Designing a small binder for an LprI family protein

A helical protein surface that mixes charged and nonpolar side chains poses a chemical problem. Covering its nonpolar groups is favourable, but it also strips water from nearby charges, which then need suitable partners. The target here, a lysozyme inhibitor LprI family protein from Methylomonas, presents such a surface.

Target sequence: MVVLQFILVLFSLNAFSNECDELPTGSGIRSDCDAKSSLETAEKELDVAYKKLLEILSKSDSYKKQADDLVESQMTWMKYREQFCSIKADINGGSSSWVASSYTYCKSGMAEQQSKELNNILSNFE

Starting design, a 64-residue minibinder: MSEIDKRALRLLKMAFELLEEEPEQAHILMRYIIENYVSKLSPEVREEVIRALNEGIAYYERLQ

Modelled complex:
């Protein structure tokens, strides 16, 4: 009993370790690593919501036009996000690591917001 | 060339523009074209679109 729980705690400590945690706190390199991790998570959630809504619309006789419109909207949104986050990161400035971090965090935040919007639409079908 | 052909070719171009930097989005779009457009295409366009989709999906699978 106690030995098994000790093993589970050790695995839990290792499982919670983040590869970015080995980088200096407050550094541009750590910030960039954390931002990429944040973006990856946010984009996985966005892809899930987008795929789900697109499937519902494309399989509905009533919403086939909206399925095409959603594809176009998502492509336009992706271009908008790239341009906006480039502007924001360049204005924030700093070292190349800080600029890259700002850009990536901006993209992550916009992906989270887009996921919320798509999930709001999805709630109409549940 | 039909309007459906033109739209499918535009969507295919979009998918290939995404493929390197946004591979998951490119894959979603390629699957959407397969499921919603391929059966409706004229024979010549359909053959070209299927060939491109096979190449695009193979590229995506190498990234996985």
């Amino acid at each position: 009993m106690v030995v098994l729980q000790f093993i589970l705690v050790l695995f839990s400590l290792n499982a919670f370790s983040n590869e970015c945690d080995e980088l200096p706190t407050g550094s541009g390199i750590r910030s960039d690593c954390d931002a990429k991790s944040s973006l990856e998570t946010a984009e996985k959630e966005l892809d899930v919501a987008y795929k789900k809504l697109l499937e519902i619309l494309s399989k509905s006789d009533s919403y086939k036009k909206q399925a095409d419109d959603l594809v176009e909207s998502q492509m336009t949104w992706m271009k908008y996000r790239e341009q906006f986050c480039s502007i924001k990161a360049d204005i924030n400035g700093g070292s190349s690591s800080w600029v890259a971090s700002s850009y990536t965090y901006c993209k992550s935040g916009m992906a989270e917001q887009q996921s919320k919007e798509l999930n709001n639409i999805l709630s109409n079908f549940e | 060339m039909s309007e459906i052909d033109k739209r499918a070719l535009r969507l295919l171009k979009m998918a290939f523009e995404l493929l390197e930097e946004e591979p998951e989005q490119a894959h979603i779009l390629m699957r959407y074209i397969i499921e919603n457009y391929v059966s409706k295409l004229s024979p010549e366009v359909r053959e070209e679109v299927i060939r491109a989709l096979n190449e695009g999906i193979a590229y995506y699978e190498r990234l996985q």

All structures, and all verdicts on whether a change helps or harms binding, are computed rather than measured. Each design changes the best binder so far, called the incumbent, and its changes are carried forward only if it takes over.

Do Arg10Leu and Met14His together favour binding or disfavour it?

Prediction: Neither, it seems, so the starting design stays. Binder position 10 gives up its salt bridge to target Glu72, while His14 settles against target Met75. The binder's Arg7 picks up Glu72, which may compensate.

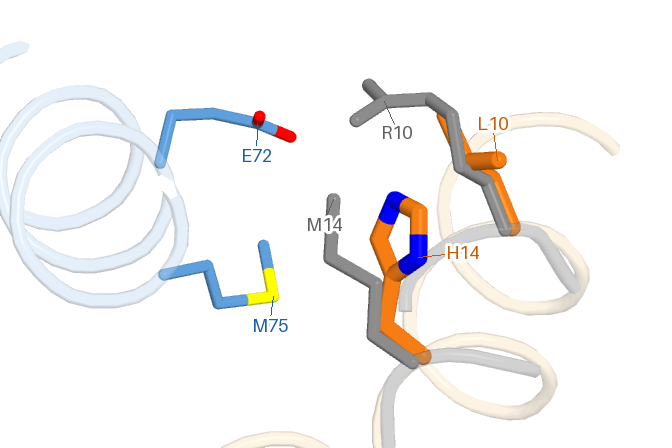
Arg10Leu and Met14His near target Glu72 and Met75, with old side chains gray, new ones orange and target residues blue. Dashes in these pictures mark polar contacts in a single prediction; a bond that most other predictions lack is treated as absent in the text.

Do Arg7Tyr and Glu24Trp compromise binding?

Prediction: Yes, they do. Tyr7 lies against target Asp68 and hydrogen-bonds to Glu72, but cannot keep arginine's salt bridge to Asp68. Trp24 rests on target Asp47, which loses its contacts with binder Gln25 and Ile28. Either aromatic ring could be a poor partner for these carboxylates.

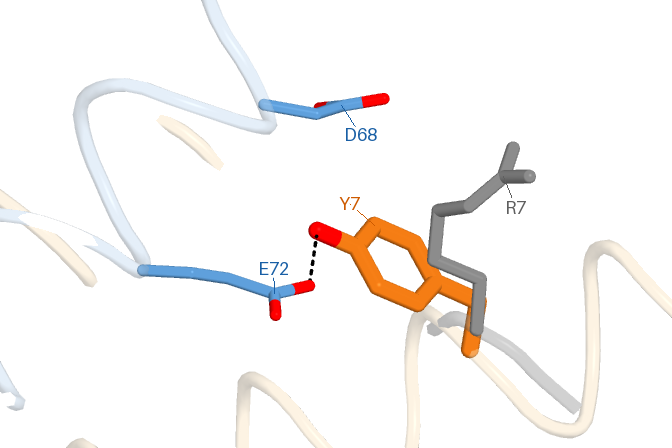
Arg7Tyr beside target Asp68 and Glu72.

Would the Tyr32Glu variant be a stronger or a weaker candidate for binding?

Prediction: Much weaker. Tyr32, on the binder's second helix, nestles against target Leu54, Ala67 and Val71 and hydrogen-bonds to the side chain and backbone of Asp68. With glutamate, the binder cannot be placed reliably, plausibly because a carboxylate suits neither the nonpolar patch nor the neighbouring aspartate.

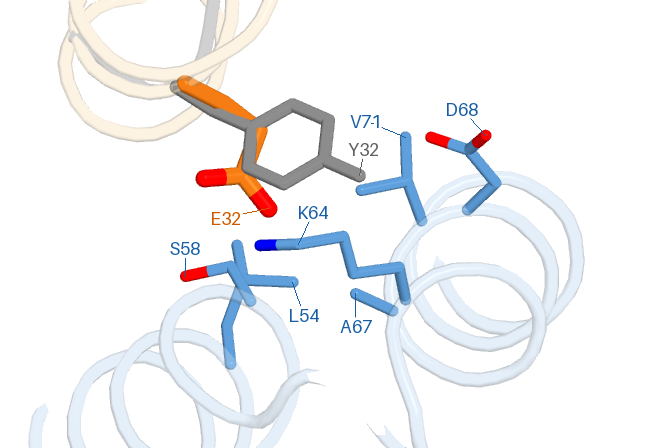
Tyr32Glu laid onto the incumbent's pose, among target Leu54, Ala67, Asp68 and Val71.

What is the verdict on Glu22His with Asn36His: tighter, looser or the same binding?

Prediction: About the same, so neither is kept. In the binder's loop, His22 still touches target Met78 and removes a negative charge from beside Glu43 and Glu82. His36 turns a glancing contact with target Ser58 into a hydrogen bond. These contacts look helpful and do not explain the lack of gain.

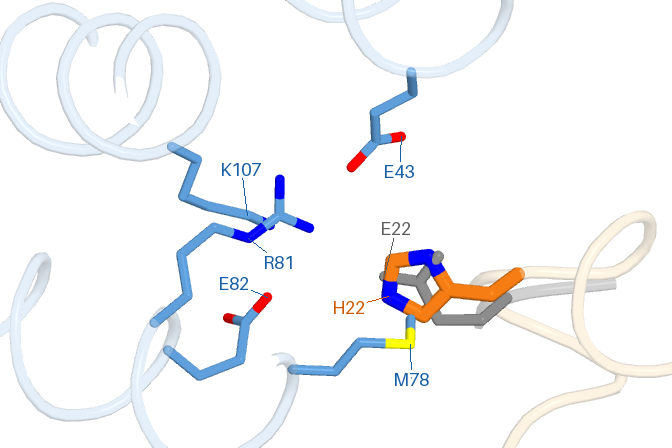
Glu22His near target Glu43, Met78 and Glu82.

Does Tyr32Phe favour binding or disfavour it?

Prediction: It strongly disfavours it, and no dependable bound arrangement emerges. Phenylalanine keeps the ring and lacks only the hydroxyl, which suggests that tyrosine's hydrogen bonding to target Asp68 is needed alongside its packing.

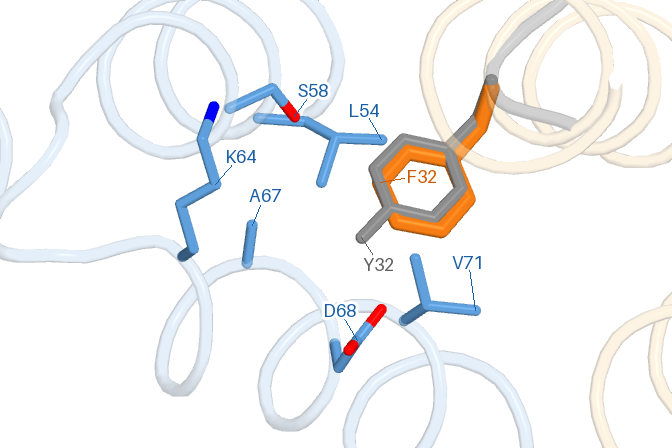
Tyr32Phe among target Leu54, Ala67, Asp68 and Val71.

Is binding compromised by Leu18Met with Gln25Ser?

Prediction: Yes, severely. Met18, on the binder's first helix, touches target Met75 and Met78 as leucine does. Ser25 still reaches target Met78, but loses glutamine's hydrogen bond to Asp47 and its contact with Tyr50. Those losses or a poorer fit of methionine could be responsible.

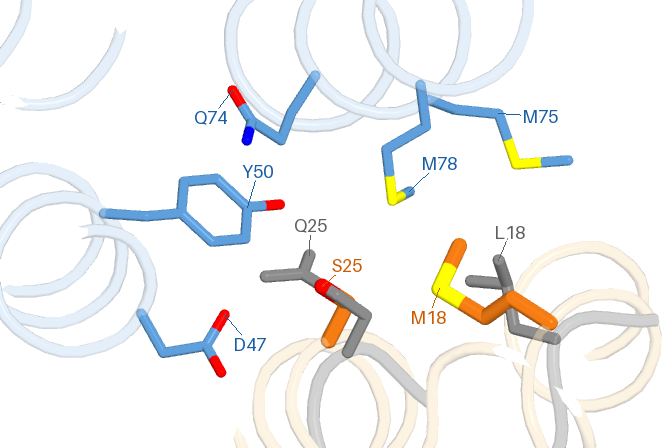
Leu18Met and Gln25Ser with target Asp47, Tyr50, Met75 and Met78.

Would Glu22Tyr with Gln25Ser make a stronger or a weaker candidate?

Prediction: Stronger, it seems, and this design becomes the incumbent. Tyr22 keeps the contact with target Met78 and replaces like-charge crowding with hydrogen bonds to Glu82 and Lys107. Here Ser25 does hydrogen-bond to target Asp47. Binder Glu21 also pairs with target Lys107, though close to Glu82, and binder Leu29 meets target Val71. Serine is evidently tolerable in this setting, but neither change is tested alone.

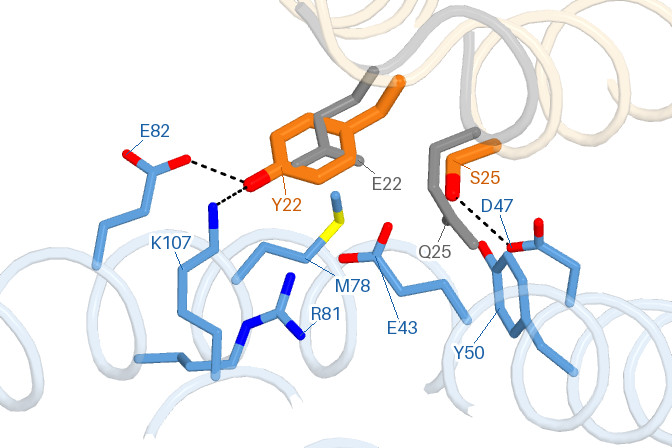
Glu22Tyr and Gln25Ser with target Asp47, Met78, Glu82 and Lys107.

Is binding tighter, looser or the same with Leu18Thr and Leu29Met?

Prediction: Far looser. Thr18 keeps target Met75 but loses Met78, while Met29 adds target Met75 to its Val71 contact. Binder Tyr32 also loses touch with target Ser58. A short, polar threonine may cover the methionines poorly, although Met29 could share the blame.

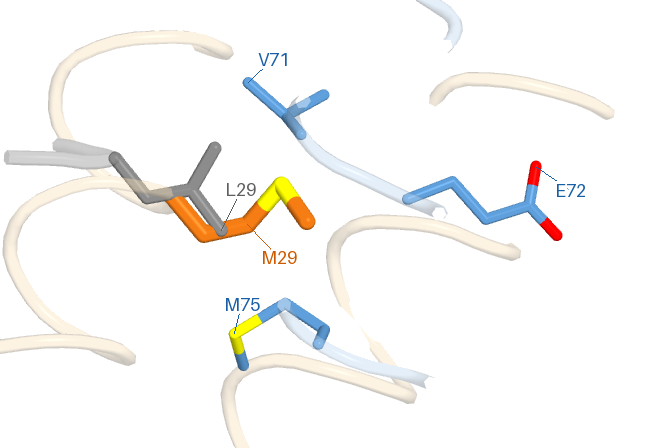
Leu29Met near target Val71, Glu72 and Met75.

Does Ile34Lys favour binding or disfavour it?

Prediction: Neither, it seems, and the incumbent stands. Position 34 is on the binder's second helix, but neither side chain makes lasting contact with the target, which probably explains the indifference.

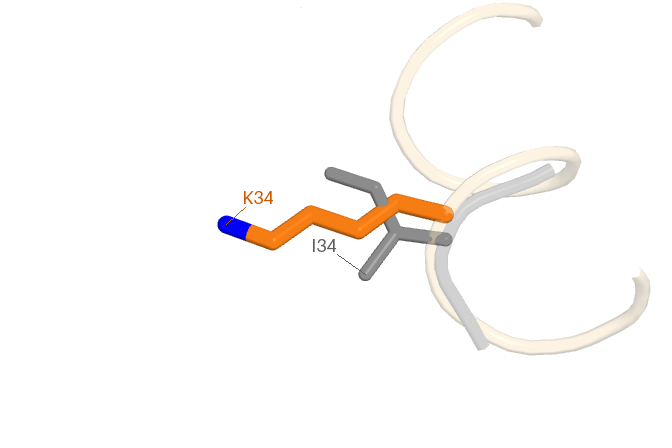
Ile34Lys, with no target residue near enough to draw.

Do Met14Val and Tyr32Glu compromise binding?

Prediction: Yes, badly. In the incumbent, Met14 lies against target Glu72 and Met75, and Tyr32 occupies the patch beside target Asp68. The variant has no trustworthy docked position. Tyr32Glu alone has that effect on the starting design, so little can be learned about valine.

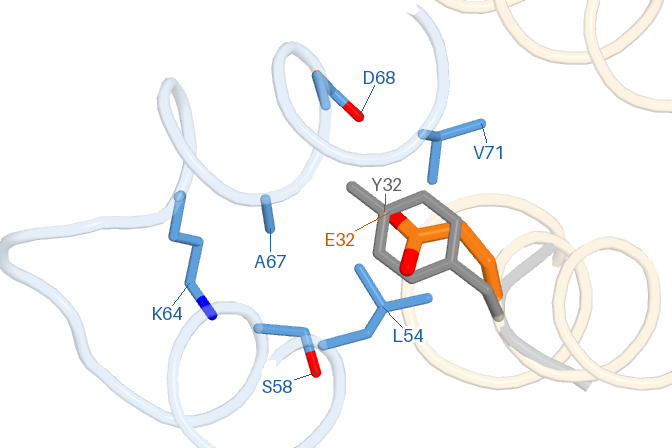
Tyr32Glu superimposed on the incumbent's pose, near target Leu54, Ser58, Asp68 and Val71.

Would the Arg31Glu variant be a stronger or a weaker candidate?

Prediction: Stronger, and it takes over as incumbent. Arg31, on the binder's second helix, has no stable partner on the target, whereas glutamate forms a salt bridge with target Lys51. That pairing apparently outweighs both the nearness of target Glu55 and the loss of the bridge from binder Glu21 to target Lys107.

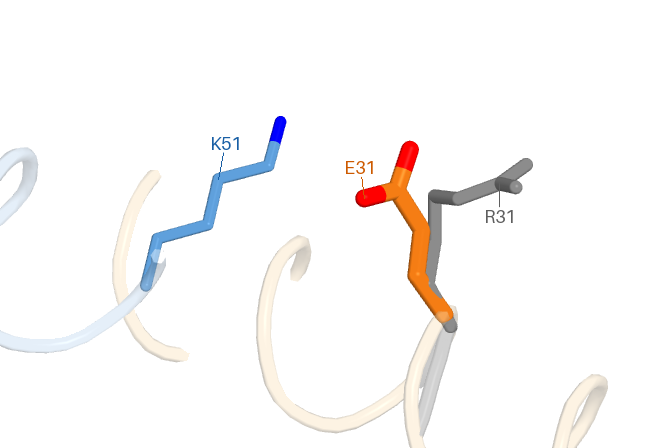
Arg31Glu beside target Lys51.

What is the verdict on Leu11Val with Leu18Ala: tighter, looser or the same?

Prediction: Much looser, with no reliable placement of the binder. Leu11 only grazes target Val71 and Glu72, while Leu18 covers target Met75 and Met78. Losing that cover is the likelier cause, though shrinking both leucines could also disturb the binder's own packing.

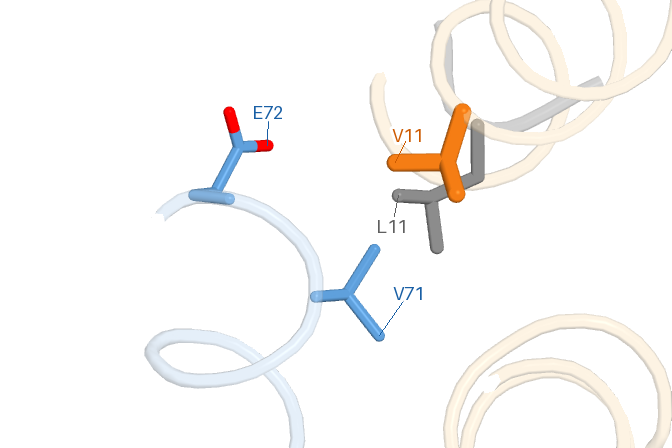
Leu11Val laid onto the incumbent's pose, near target Val71 and Glu72.

Do Met14Glu and Ile28Glu favour binding or disfavour it?

Prediction: They disfavour it heavily, leaving the bound arrangement uncertain. Binder Met14 rests on target Glu72 and Met75, and binder Ile28 on target Asp47, Tyr50 and Lys51. Each change would swap nonpolar packing for a carboxylate beside a target acid, so either could do the damage.

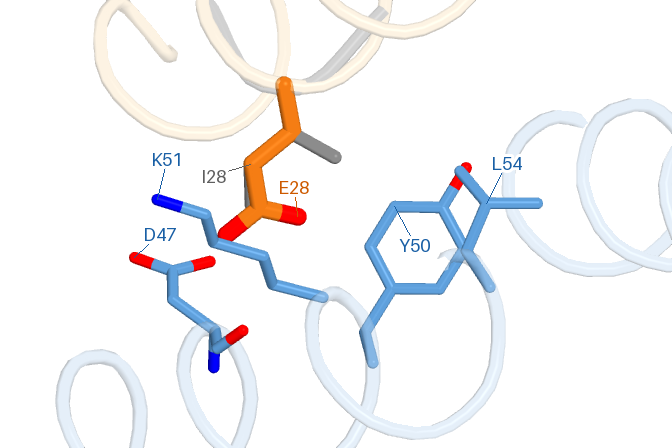
Ile28Glu overlaid on the incumbent's pose, with target Asp47, Tyr50, Lys51 and Leu54.

Does Arg7Lys compromise binding?

Prediction: No, binding is intact, though no better, so arginine stays. Lys7 only brushes target Asp68, where arginine makes a salt bridge. That bridge therefore seems dispensable, at least while a positive charge remains nearby.

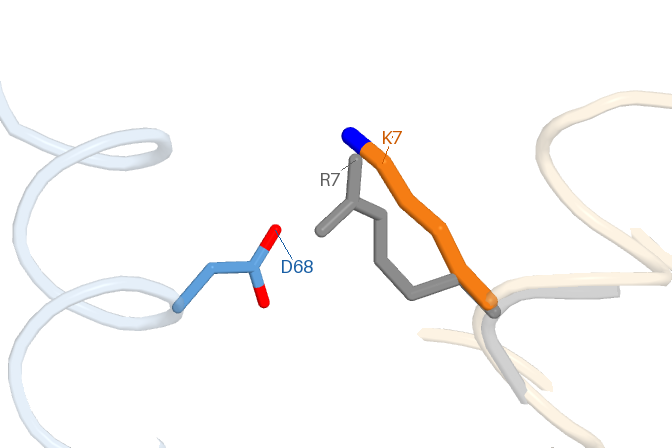
Arg7Lys beside target Asp68.

Would Leu18Glu with Ile28Val make a stronger or a weaker candidate?

Prediction: Far weaker. Position 18 loses target Met78, position 28 loses target Asp47, and the salt bridge from binder Glu31 to target Lys51 disappears. New salt bridges elsewhere do not rescue the design. Placing a charge against target Met75 is probably costly, but valine's share is unknown.

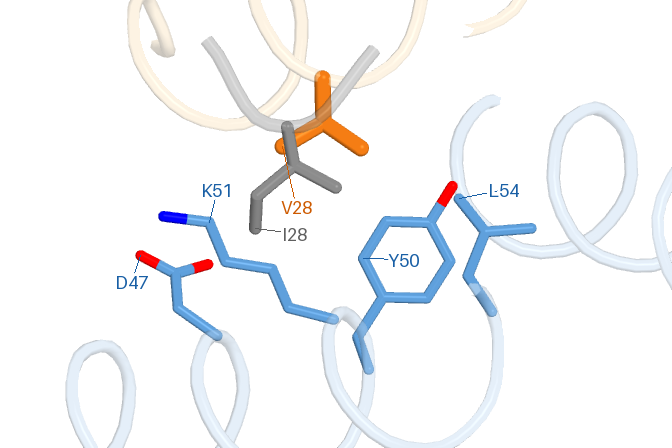
Ile28Val among target Asp47, Tyr50, Lys51 and Leu54.

Is binding tighter, looser or the same with Arg7Asn and Glu24His?

Prediction: Much looser. Asn7 loses the salt bridge to target Asp68 and finds no replacement, and His24 hardly reaches target Asp47, on which Glu24 rests. Since lysine is tolerated at position 7, losing the positive charge may matter, although histidine may also contribute.

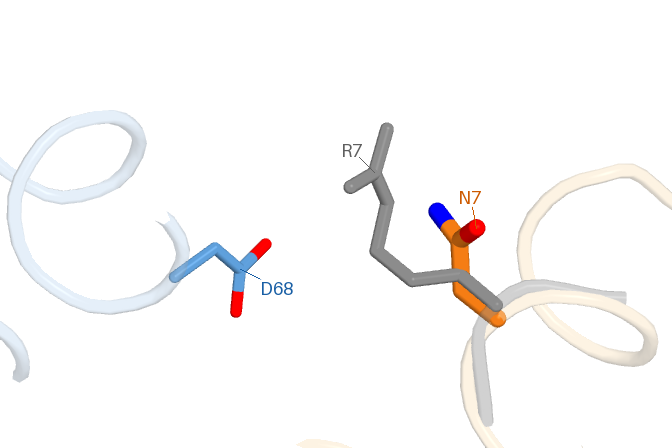
Arg7Asn near target Asp68.

Do Phe16Glu and Glu24Arg favour binding or disfavour it?

Prediction: They favour it, and both are kept. Where Glu24 sets one acid against another, Arg24 forms salt bridges with target Glu40 and Asp47 and lies along Lys44. Binder Glu21 also regains target Lys107. Position 16 has no persistent target contact before or after, so arginine is the more obvious explanation, but no design isolates it.

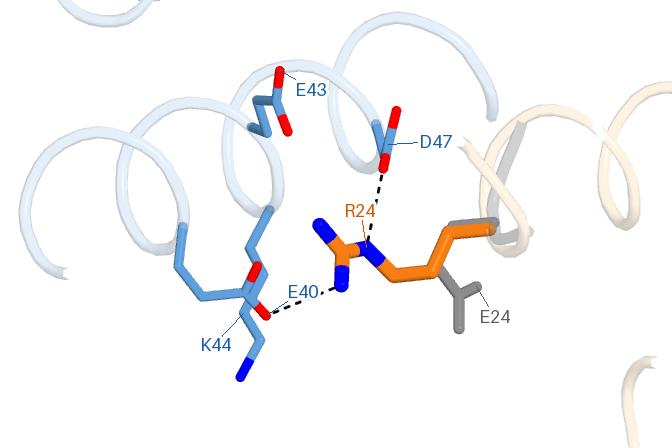
Glu24Arg with target Glu40, Glu43, Lys44 and Asp47.

This last design is the best overall and is predicted to be a far better binder than the start. It carries Phe16Glu, Glu22Tyr, Glu24Arg, Gln25Ser and Arg31Glu, and its interface is modelled with confidence.

Final sequence: MSEIDKRALRLLKMAEELLEEYPRSAHILMEYIIENYVSKLSPEVREEVIRALNEGIAYYERLQ

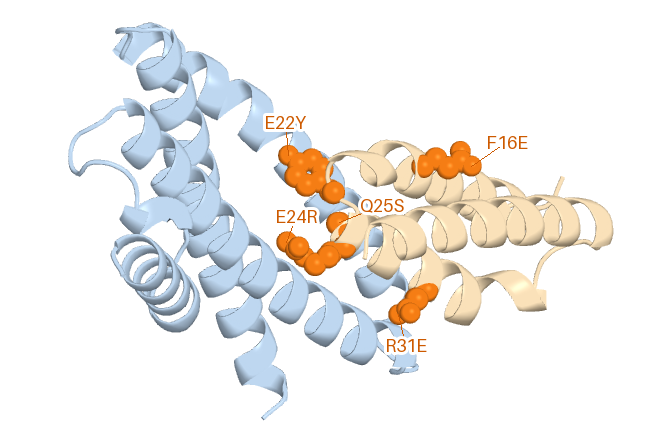
The final complex, with the target pale blue, the binder pale orange and side chains that differ from the start as orange spheres.

Against this target, the predictions favour a nonpolar centre ringed by matched polar groups. The clearest requirement is tyrosine at binder position 32, with its ring against target Leu54, Ala67 and Val71 and hydrogen bonds to Asp68. They also favour keeping Leu18 over target Met75 and Met78, and Ile28 against target Tyr50 and Lys51, although that evidence comes from paired changes.

Around this centre, the predictions favour glutamate at binder position 31, facing target Lys51. Less directly, they support a positive side chain at 7 near target Asp68, arginine at 24 for target Glu40 and Asp47, and tyrosine at 22 for target Met78, Glu82 and Lys107. They argue against removing the Tyr32 hydroxyl, shrinking Leu18 or putting carboxylates into the packed centre, even when new contacts appear elsewhere.